Mutating a nanobody against a bacterial C_GCAxxG_C_C family protein

The target is a bacterial C_GCAxxG_C_C family protein: MDINTYVQKAAMLRQQGYNCCQAAAAALADQTTLTEEQLYQLASGFGLGMGNMEAACGALVGVGMIAGLHCGGRGTVRLTRQISEQFRQMCGGAILCKELKGISTGKVLCPCDQCVRNAILAYFAVMG

The starting nanobody, numbered sequentially rather than by an antibody scheme: QVQLVESGGRLVQTGGSLRLSCAASGDTFNINSMGWFRQAPGKEREFVAAIIRKGGLTYYADSVAGRFTISRDNAKNTVALQMNSLKPEDTAIYYCAAYVRLSYDDVEQYWGQGTQVTVSS

Here is the predicted structure of the unmutated complex.
Amino acid sequence: MDINTYVQKAAMLRQQGYNCCQAAAAALADQTTLTEEQLYQLASGFGLGMGNMEAACGALVGVGMIAGLHCGGRGTVRLTRQISEQFRQMCGGAILCKELKGISTGKVLCPCDQCVRNAILAYFAVMG
Amino acid sequence: QVQLVESGGRLVQTGGSLRLSCAASGDTFNINSMGWFRQAPGKEREFVAAIIRKGGLTYYADSVAGRFTISRDNAKNTVALQMNSLKPEDTAIYYCAAYVRLSYDDVEQYWGQGTQVTVSS
């Protein structure tokens, strides 16, 4: 499946009510041994910056889950450091949900659907 | 090790065009993607464009979409950035970067030295 197909699938999942983490993770299900339903359930708690916008963007967390499954849980932090830095630069300099949504400034730094797209692109830019 | 060398940066007028080039050498078989970032004075480095080796997918920052085109020589590990309709806010040092797989679970990003682009009014 090409990368644009993953991005399009994530956008469709968002329209169906998946949160950012669910959409990013579930769209990449075929990169893993887990089903779309398993990833939906696992990722569910990480939307909206873990509910209060204080945590990392759920889309970034979602592709971090995929990276962990890819490498069998070993050395994943080194890979997610690269993915998160690429994501940060694509999204205007932030990783945290509240900063991306611009709740303090009133200016959205990166809309949620763009964050989901950017997370998937950052994942494949790093992981290949 | 991978080495990246940029070229093509210079002074251009607003509305003009410029083509940057980046050549990769060394252990290039493991390059997963190549791209361009830029840094204006007093600002953080920001993403501009990238091309992912798998499928040749290109993607761009919103601020340059439709004006800039990244391309890859199919026989070389060289990428180019065609920059059209240049604006003063495009003034920056442009850096070539590549993600290189070192092992199954280790990827490093390599950087060039940068090339200065200045867009005057």
């Amino acid at each position: 499946m090409d990368i644009n197909t993953y991005v399009q699938k994530a956008a469709m999942l968002r329209q169906q009510g998946y949160n950012c983490c669910q959409a990013a993770a579930a769209a990449l299900a075929d990169q893993t041994t887990l089903t779309e339903e398993q990833l939906y359930q696992l990722a569910s708690g990480f939307g909206l910056g873990m509910g209060n916008m204080e945590a990392a963007c759920g889309a970034l967390v979602g592709v971090g889950m995929i990276a962990g499954l890819h490498c069998g849980g070993r050395g994943t932090v080194r890979l997610t450091r690269q993915i998160s830095e690429q994501f940060r630069q694509m999204c205007g300099g932030a990783i945290l949900c509240k900063e991306l949504k611009g709740i303090s400034t009133g200016k959205v730094l990166c809309p949620c659907d763009q964050c989901v797209r950017n997370a998937i692109l950052a994942y494949f830019a790093v992981m290949g | 090790q991978v080495q990246l060398v940029e070229s093509g940066g210079r002074l251009v007028q607003t509305g003009g065009s410029l083509r940057l080039s980046c050549a990769a050498s060394g252990d290039t078989f493991n390059i997963n993607s190549m791209g361009w970032f830029r840094q204006a004075p007093g600002k953080e480095r920001e993403f501009v464009a990238a091309i992912i080796r798998k499928g040749g997918l290109t993607y761009y920052a919103d601020s340059v979409a439709g004006r800039f085109t990244i391309s890859r020589d199919n026989a070389k590990n060289t990428v180019a950035l065609q920059m059209n309709s240049l604006k003063p806010e495009d003034t920056a040092i442009y850096y070539c970067a590549a993600y290189v797989r070192l092992s199954y679970d280790d990827v490093e990003q390599y950087w060039g030295q940068g090339t200065q682009v200045t867009v005057s009014s």

Every structure and binding outcome here is a computed prediction, not a measurement.

Round 1. Y59F removes the hydroxyl from the binder's Tyr59, in CDR2, whose contacts are unknown because the starting design has no reliable placement on the target. The predicted hold on the target becomes much tighter. Phe59 rests against the target's Met90 and Leu121, greasy side chains that probably suit a plain ring better than one with a polar tip. The mutation is kept.

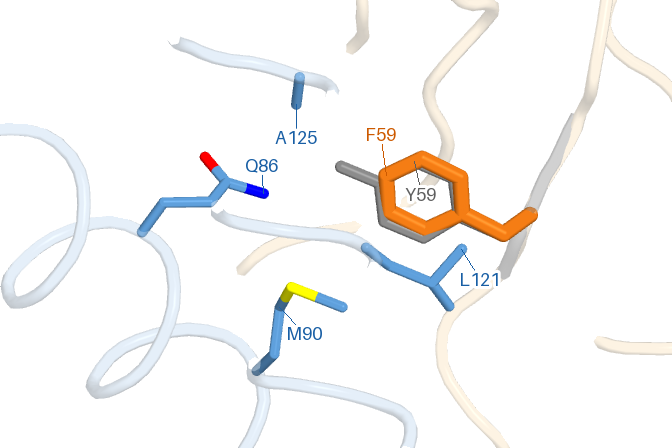
Y59F is shown with the old side chain gray, the new one orange, and the target's Gln86, Met90, Leu121 and Ala125 blue. Dashes in these pictures mark polar contacts in a single prediction; some don't hold up in repeat predictions, and the text doesn't count them.

Round 2. F59L+Y104M+D105V+V107A changes that ring and three CDR3 residues. The binder's Tyr104 and Asp105 touch target Cys71, Asp105 forms a salt bridge with target Arg78, and Val107 lies against target Leu79 and Val126 while its backbone hydrogen-bonds to Gln82. The computed effect on binding is strongly unfavorable. No dependable complex emerges, so the contacts cannot single out a cause, and the set is dropped.

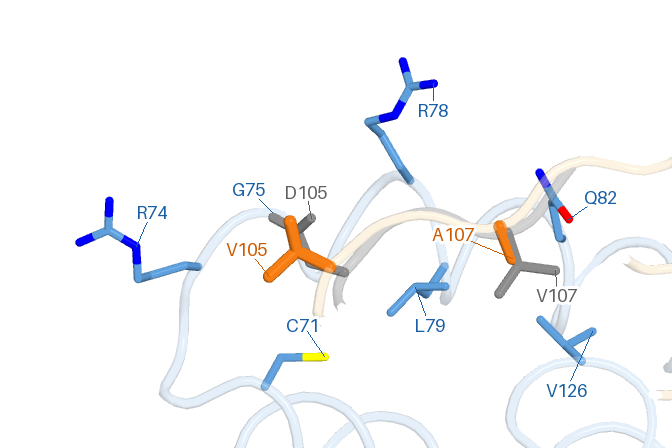
D105V+V107A is shown near the target's Cys71, Arg78, Leu79, Gln82 and Val126.

Round 3. In N32P+S33I+R101W+D106N, the binder's original Asn32, Ser33 and Arg101 hydrogen-bond to the target's backbone from Ala125 to Met127, while Asp106 grazes target Arg78 and Leu79. This variant is predicted to bind far less tightly than the best design so far. It cannot be placed reliably and is discarded. Proline and isoleucine side chains cannot donate hydrogen bonds, which may contribute.

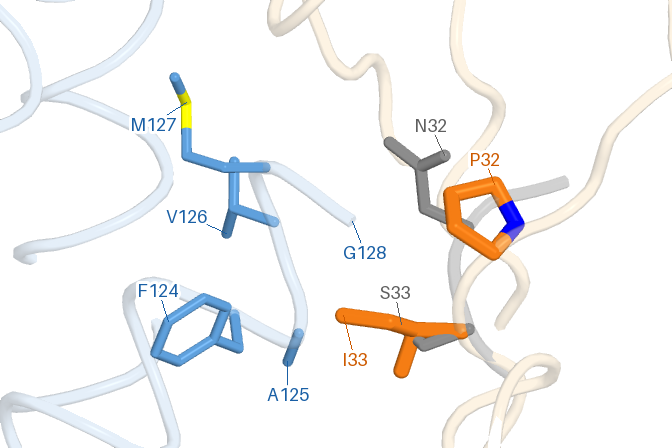
N32P+S33I is overlaid on the earlier design's pose beside target residues Phe124 to Gly128.

Round 4. D105T replaces the binder aspartate that touches target Cys71 and pairs with Arg78. Modeled binding shows a large gain over the best design so far. Thr105 still meets Cys71, the backbone of binder Tyr104 gains a hydrogen bond to target His70, and binder Asp106 now pairs with Arg78. One acidic residue may be enough here, with a neutral threonine letting the loop settle better. D105T is carried forward with Y59F.

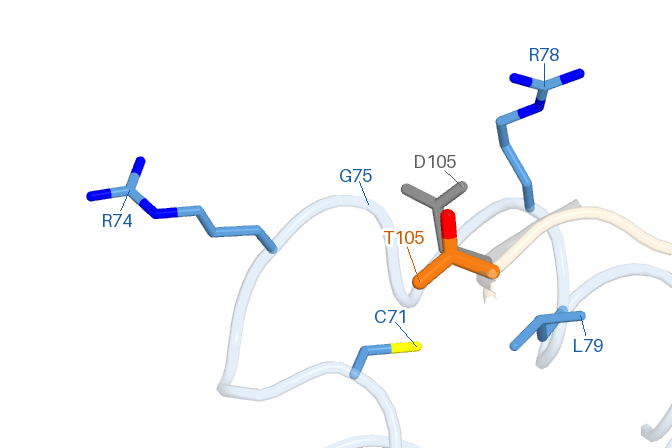
D105T is shown with the target's Cys71, Arg74, Gly75, Arg78 and Leu79.

Round 5. L57Y+Y99F+Y104H+D106W spans CDR2 and CDR3. Beforehand, binder Leu57 touches target Ile3, and binder Tyr99 lies against target Gln82, Gln86, Ala125 and Val126, hydrogen-bonding to Gln86. Binder Tyr104 and Asp106 engage target His70 and Arg78, respectively. The predicted consequence is strengthened binding. Tyr57 reaches beyond Ile3 to target Asn4 and Leu121, Phe99 gives up Gln86, His104 stays on His70, and Trp106 packs against Arg78 in place of the salt bridge. Broader packing may outweigh the lost polar bonds, though no single mutation can take the credit. All four are kept.

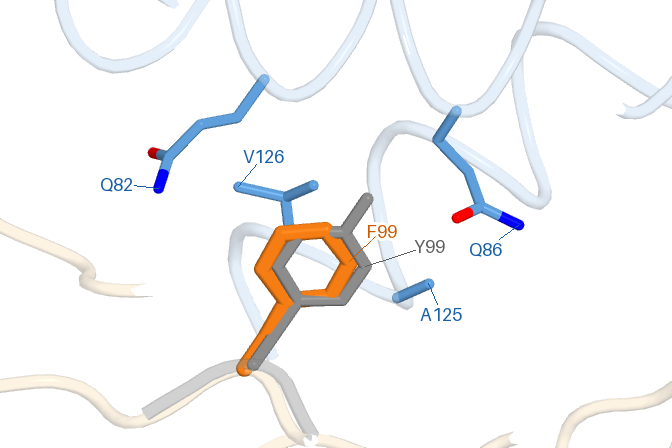
Y99F is shown with the target's Gln82, Gln86, Ala125 and Val126.

Round 6. V107K changes the binder valine that sits against target Leu79 and Val126 and bonds through its backbone to Gln82. The modeled hold on the target is much looser. Lys107 keeps the packing and reaches target Met127, but the Gln82 bond disappears, as does the bond from binder Arg101 to the Met127 backbone. A long, charged side chain probably fits this nonpolar spot poorly and disturbs its neighbors. Val107 stays.

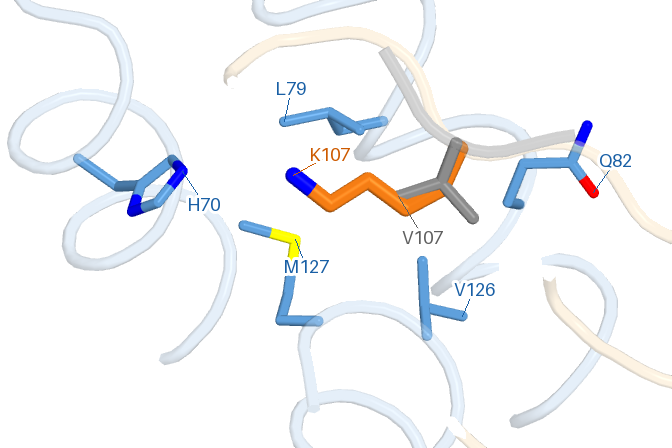
V107K is shown among the target's His70, Leu79, Gln82, Val126 and Met127.

Round 7. F99L replaces the binder ring lying against target Gln82, Ala125 and Val126. The predicted effect on binding is unfavorable. Leu99 retains those partners and adds target Gln86, and binder Lys54 gains packing with target Ile3, Phe124 and Gly128, but the backbone of binder His104 loses its bond to target His70. The flat ring may seat the whole binder better than leucine does, despite the added contacts. Phe99 stays.

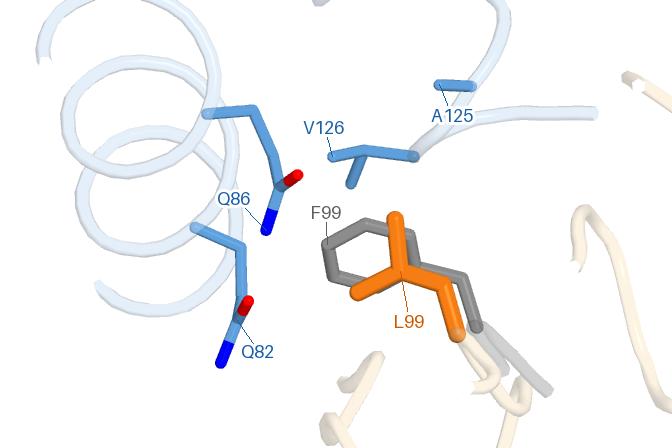
F99L is shown with the target's Gln82, Gln86, Ala125 and Val126.

Round 8. N32H+Y57W+F59I+W106K alters all three binding loops. Binder Asn32 bonds to the backbone of target Val126 and touches Gly128; binder Tyr57 and Phe59 share target Leu121; and binder Trp106 leans on target Arg78. The variant is expected to bind far less tightly than the best design so far. With no trustworthy placement the cause is uncertain, although losing the ring at 59 and putting lysine near an arginine are both plausible costs. None is kept.

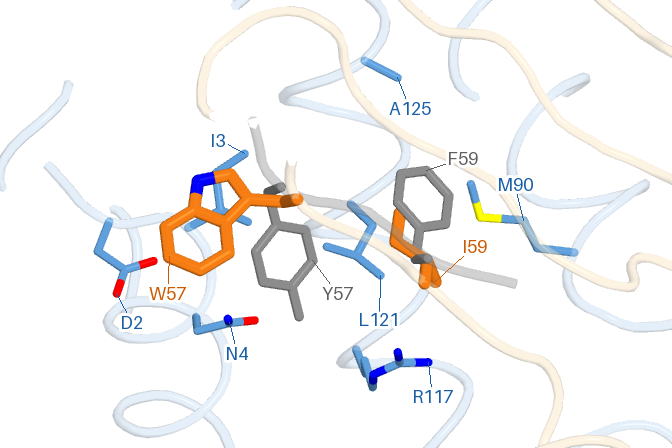
Y57W+F59I is shown near the target's Ile3, Asn4, Met90 and Leu121.

Round 9. N32T+Y57N+T105D+V107T replaces binder residues whose target partners include Gly128, Leu121, Cys71 and Leu79, respectively. Computed binding shows a large loss relative to the best design so far. Thr32 bonds to the backbone of target Ala125 instead of Val126, and Asn57 bonds to target Asn4 but leaves Leu121. Asp105 only brushes the Cys71 region, while Thr107 trades Leu79 packing for a bond to the Val126 backbone. Binder Arg101 gains a bond to target His70, and binder Phe99 leaves Ala125. The new hydrogen bonds apparently fail to repay the lost packing, and the set is dropped.

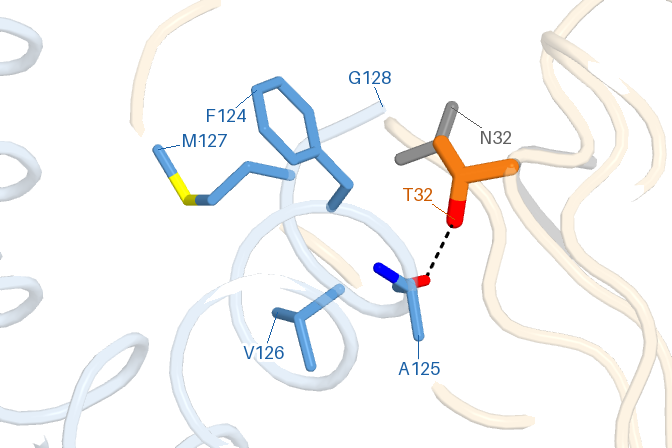
N32T is shown beside target residues Phe124 to Gly128.

Round 10. S33T+F99L+R101Y+E108Y changes the binder's Ser33, Phe99 and Arg101, which all meet the target stretch from Ala125 to Met127, along with Glu108, which skims target Gln82. The predicted consequence is greatly weakened binding. No credible arrangement of the complex results, and the set is discarded. F99L is a modeled setback alone, but the other mutations' shares cannot be separated.

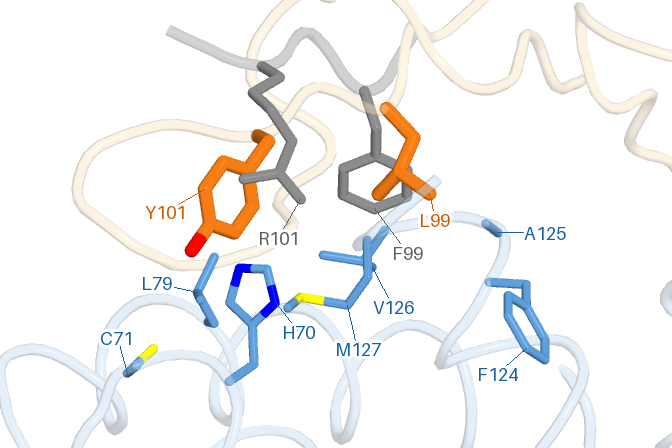
F99L+R101Y is overlaid on the earlier design's pose near the target's His70, Ala125, Val126 and Met127.

Round 11. Y57Q exchanges the binder tyrosine that spans target Ile3, Asn4 and Leu121. The computed hold on the target becomes much looser. Gln57 touches Ile3 and hydrogen-bonds to Asn4 but misses Leu121, just as asparagine does in round 9. This single mutation suggests that an amide's hydrogen bond is a poor substitute for the ring's broad surface. Tyr57 stays.

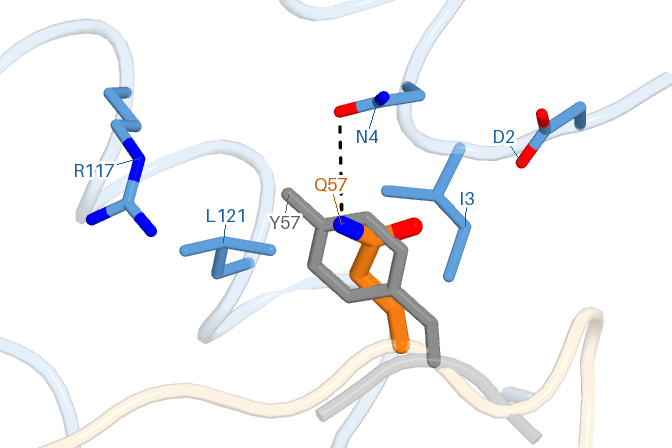
Y57Q is shown with the target's Asp2, Ile3, Asn4, Arg117 and Leu121.

Round 12. N32P+S33N+Y57F+F59Q changes the binder's CDR1 pair, bonded to the target backbone at Ala125 and Val126, and its CDR2 rings around target Leu121. The modeled effect on binding is strongly unfavorable. The variant finds no reliable position and is dropped. Proline's missing donor and a polar glutamine facing target Met90 could both matter, and Y57F cannot be judged separately.

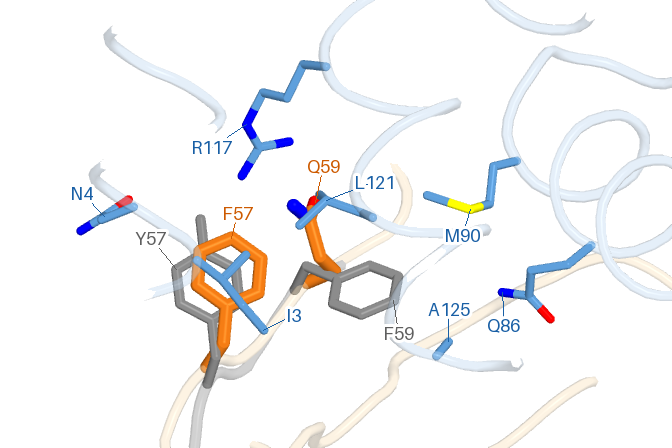
Y57F+F59Q is overlaid on the earlier design's pose near the target's Ile3, Asn4, Met90 and Leu121.

Round 13. Y57W puts a larger ring in place of the binder tyrosine on target Ile3, Asn4 and Leu121. The variant is predicted to bind much less tightly than the best design so far. Trp57 keeps Ile3 and Asn4 but loses Leu121, which leucine, asparagine and glutamine also miss from this position. Shape therefore seems to matter beyond simply being aromatic, and Tyr57 is retained.

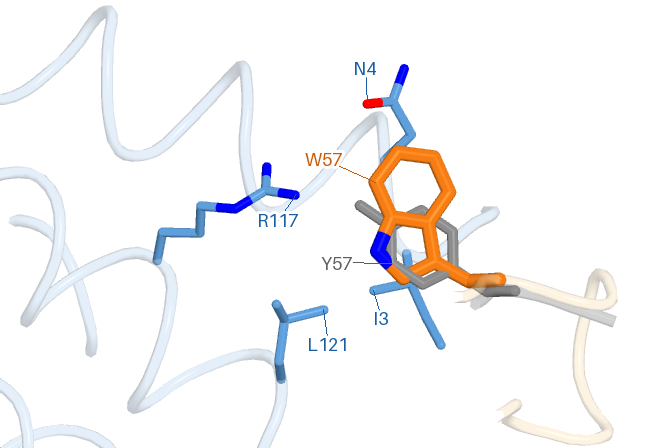
Y57W is shown with the target's Ile3, Asn4, Arg117 and Leu121.

Round 14. K54F replaces a CDR2 lysine that only grazes target Met1 and Ile3. Predicted binding shows a large loss relative to the best design so far. Phe54 just brushes Met1, and binder Glu108 gains a salt bridge to target Arg78. These contacts do not explain the result. Lys54 stays.

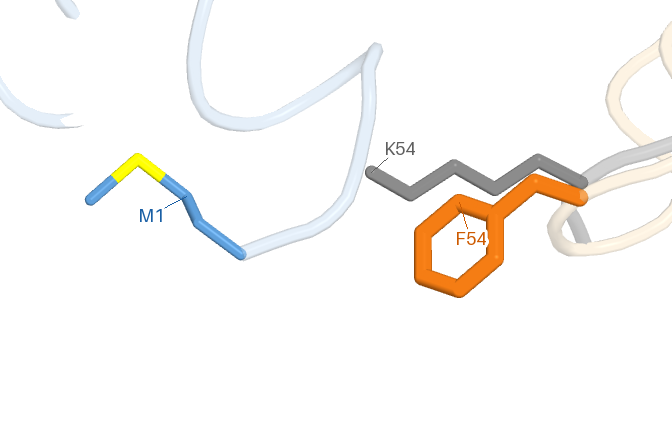
K54F is shown beside the target's Met1.

Round 15. S33K+I52L+T105I+V107T includes binder Ile52, which rests on target Ile3, Phe124 and Ala125. Binder Ser33 also meets Ala125, while Thr105 touches target Cys71 and Val107 meets target Leu79, Gln82 and Val126. The expected consequence is greatly weakened binding. The complex cannot be modeled with confidence, so the cause stays open, though lysine may crowd the space that serine fills. The set is dropped.

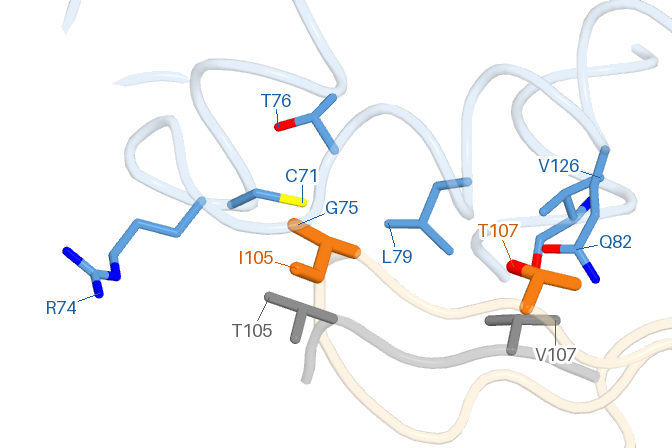
T105I+V107T is overlaid on the earlier design's pose near the target's Cys71, Leu79, Gln82 and Val126.

The best design overall comes from round 5 and carries L57Y+Y59F+Y99F+Y104H+D105T+D106W. Its interface is modeled with confidence, and it is predicted to bind far better than the starting nanobody.

Its sequence is: QVQLVESGGRLVQTGGSLRLSCAASGDTFNINSMGWFRQAPGKEREFVAAIIRKGGYTFYADSVAGRFTISRDNAKNTVALQMNSLKPEDTAIYYCAAFVRLSHTWVEQYWGQGTQVTVSS

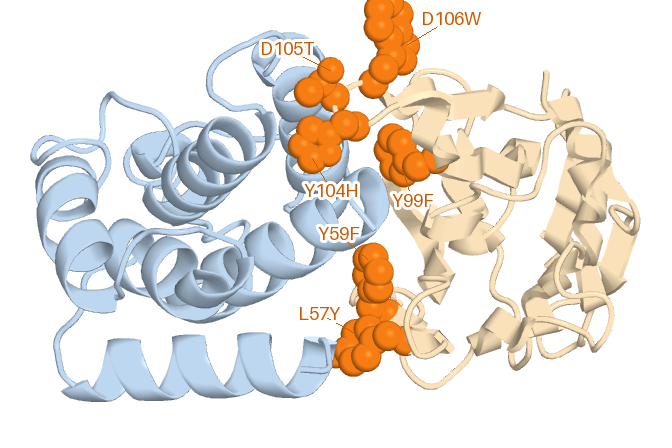
The final complex is shown with the target pale blue, the binder pale orange and the side chains that differ from the start as orange spheres.

The predictions favor a binder that covers this target's nonpolar helix surfaces with closely fitting side chains. That means phenylalanine at binder position 59 against target Met90 and Leu121, tyrosine at 57 spanning target Ile3 and Leu121, phenylalanine at 99 over target Ala125 and Val126, and a compact valine at 107 beside target Leu79. At 105, next to target Cys71, they prefer neutral threonine to aspartate. Each of these preferences has support from a single mutation.

Other positions contribute in the modeled complex but are not tested alone. The binder's Asn32, Ser33 and Arg101 offer hydrogen-bond donors to the target's C-terminal backbone, with Ile52 packing nearby. Binder His104 and Trp106 meet target His70 and Arg78, respectively. In the binder's framework, Phe37 and Phe47 cover target Gln89, and Glu44 pairs with target Arg88.

The predictions argue against a hydroxyl on the binder's ring at 59, glutamine or tryptophan at 57, leucine at 99, lysine at 107 and, for unclear reasons, phenylalanine at 54. More broadly, they favor preserving fitted packing and backbone hydrogen bonds over trading them for extra contacts elsewhere.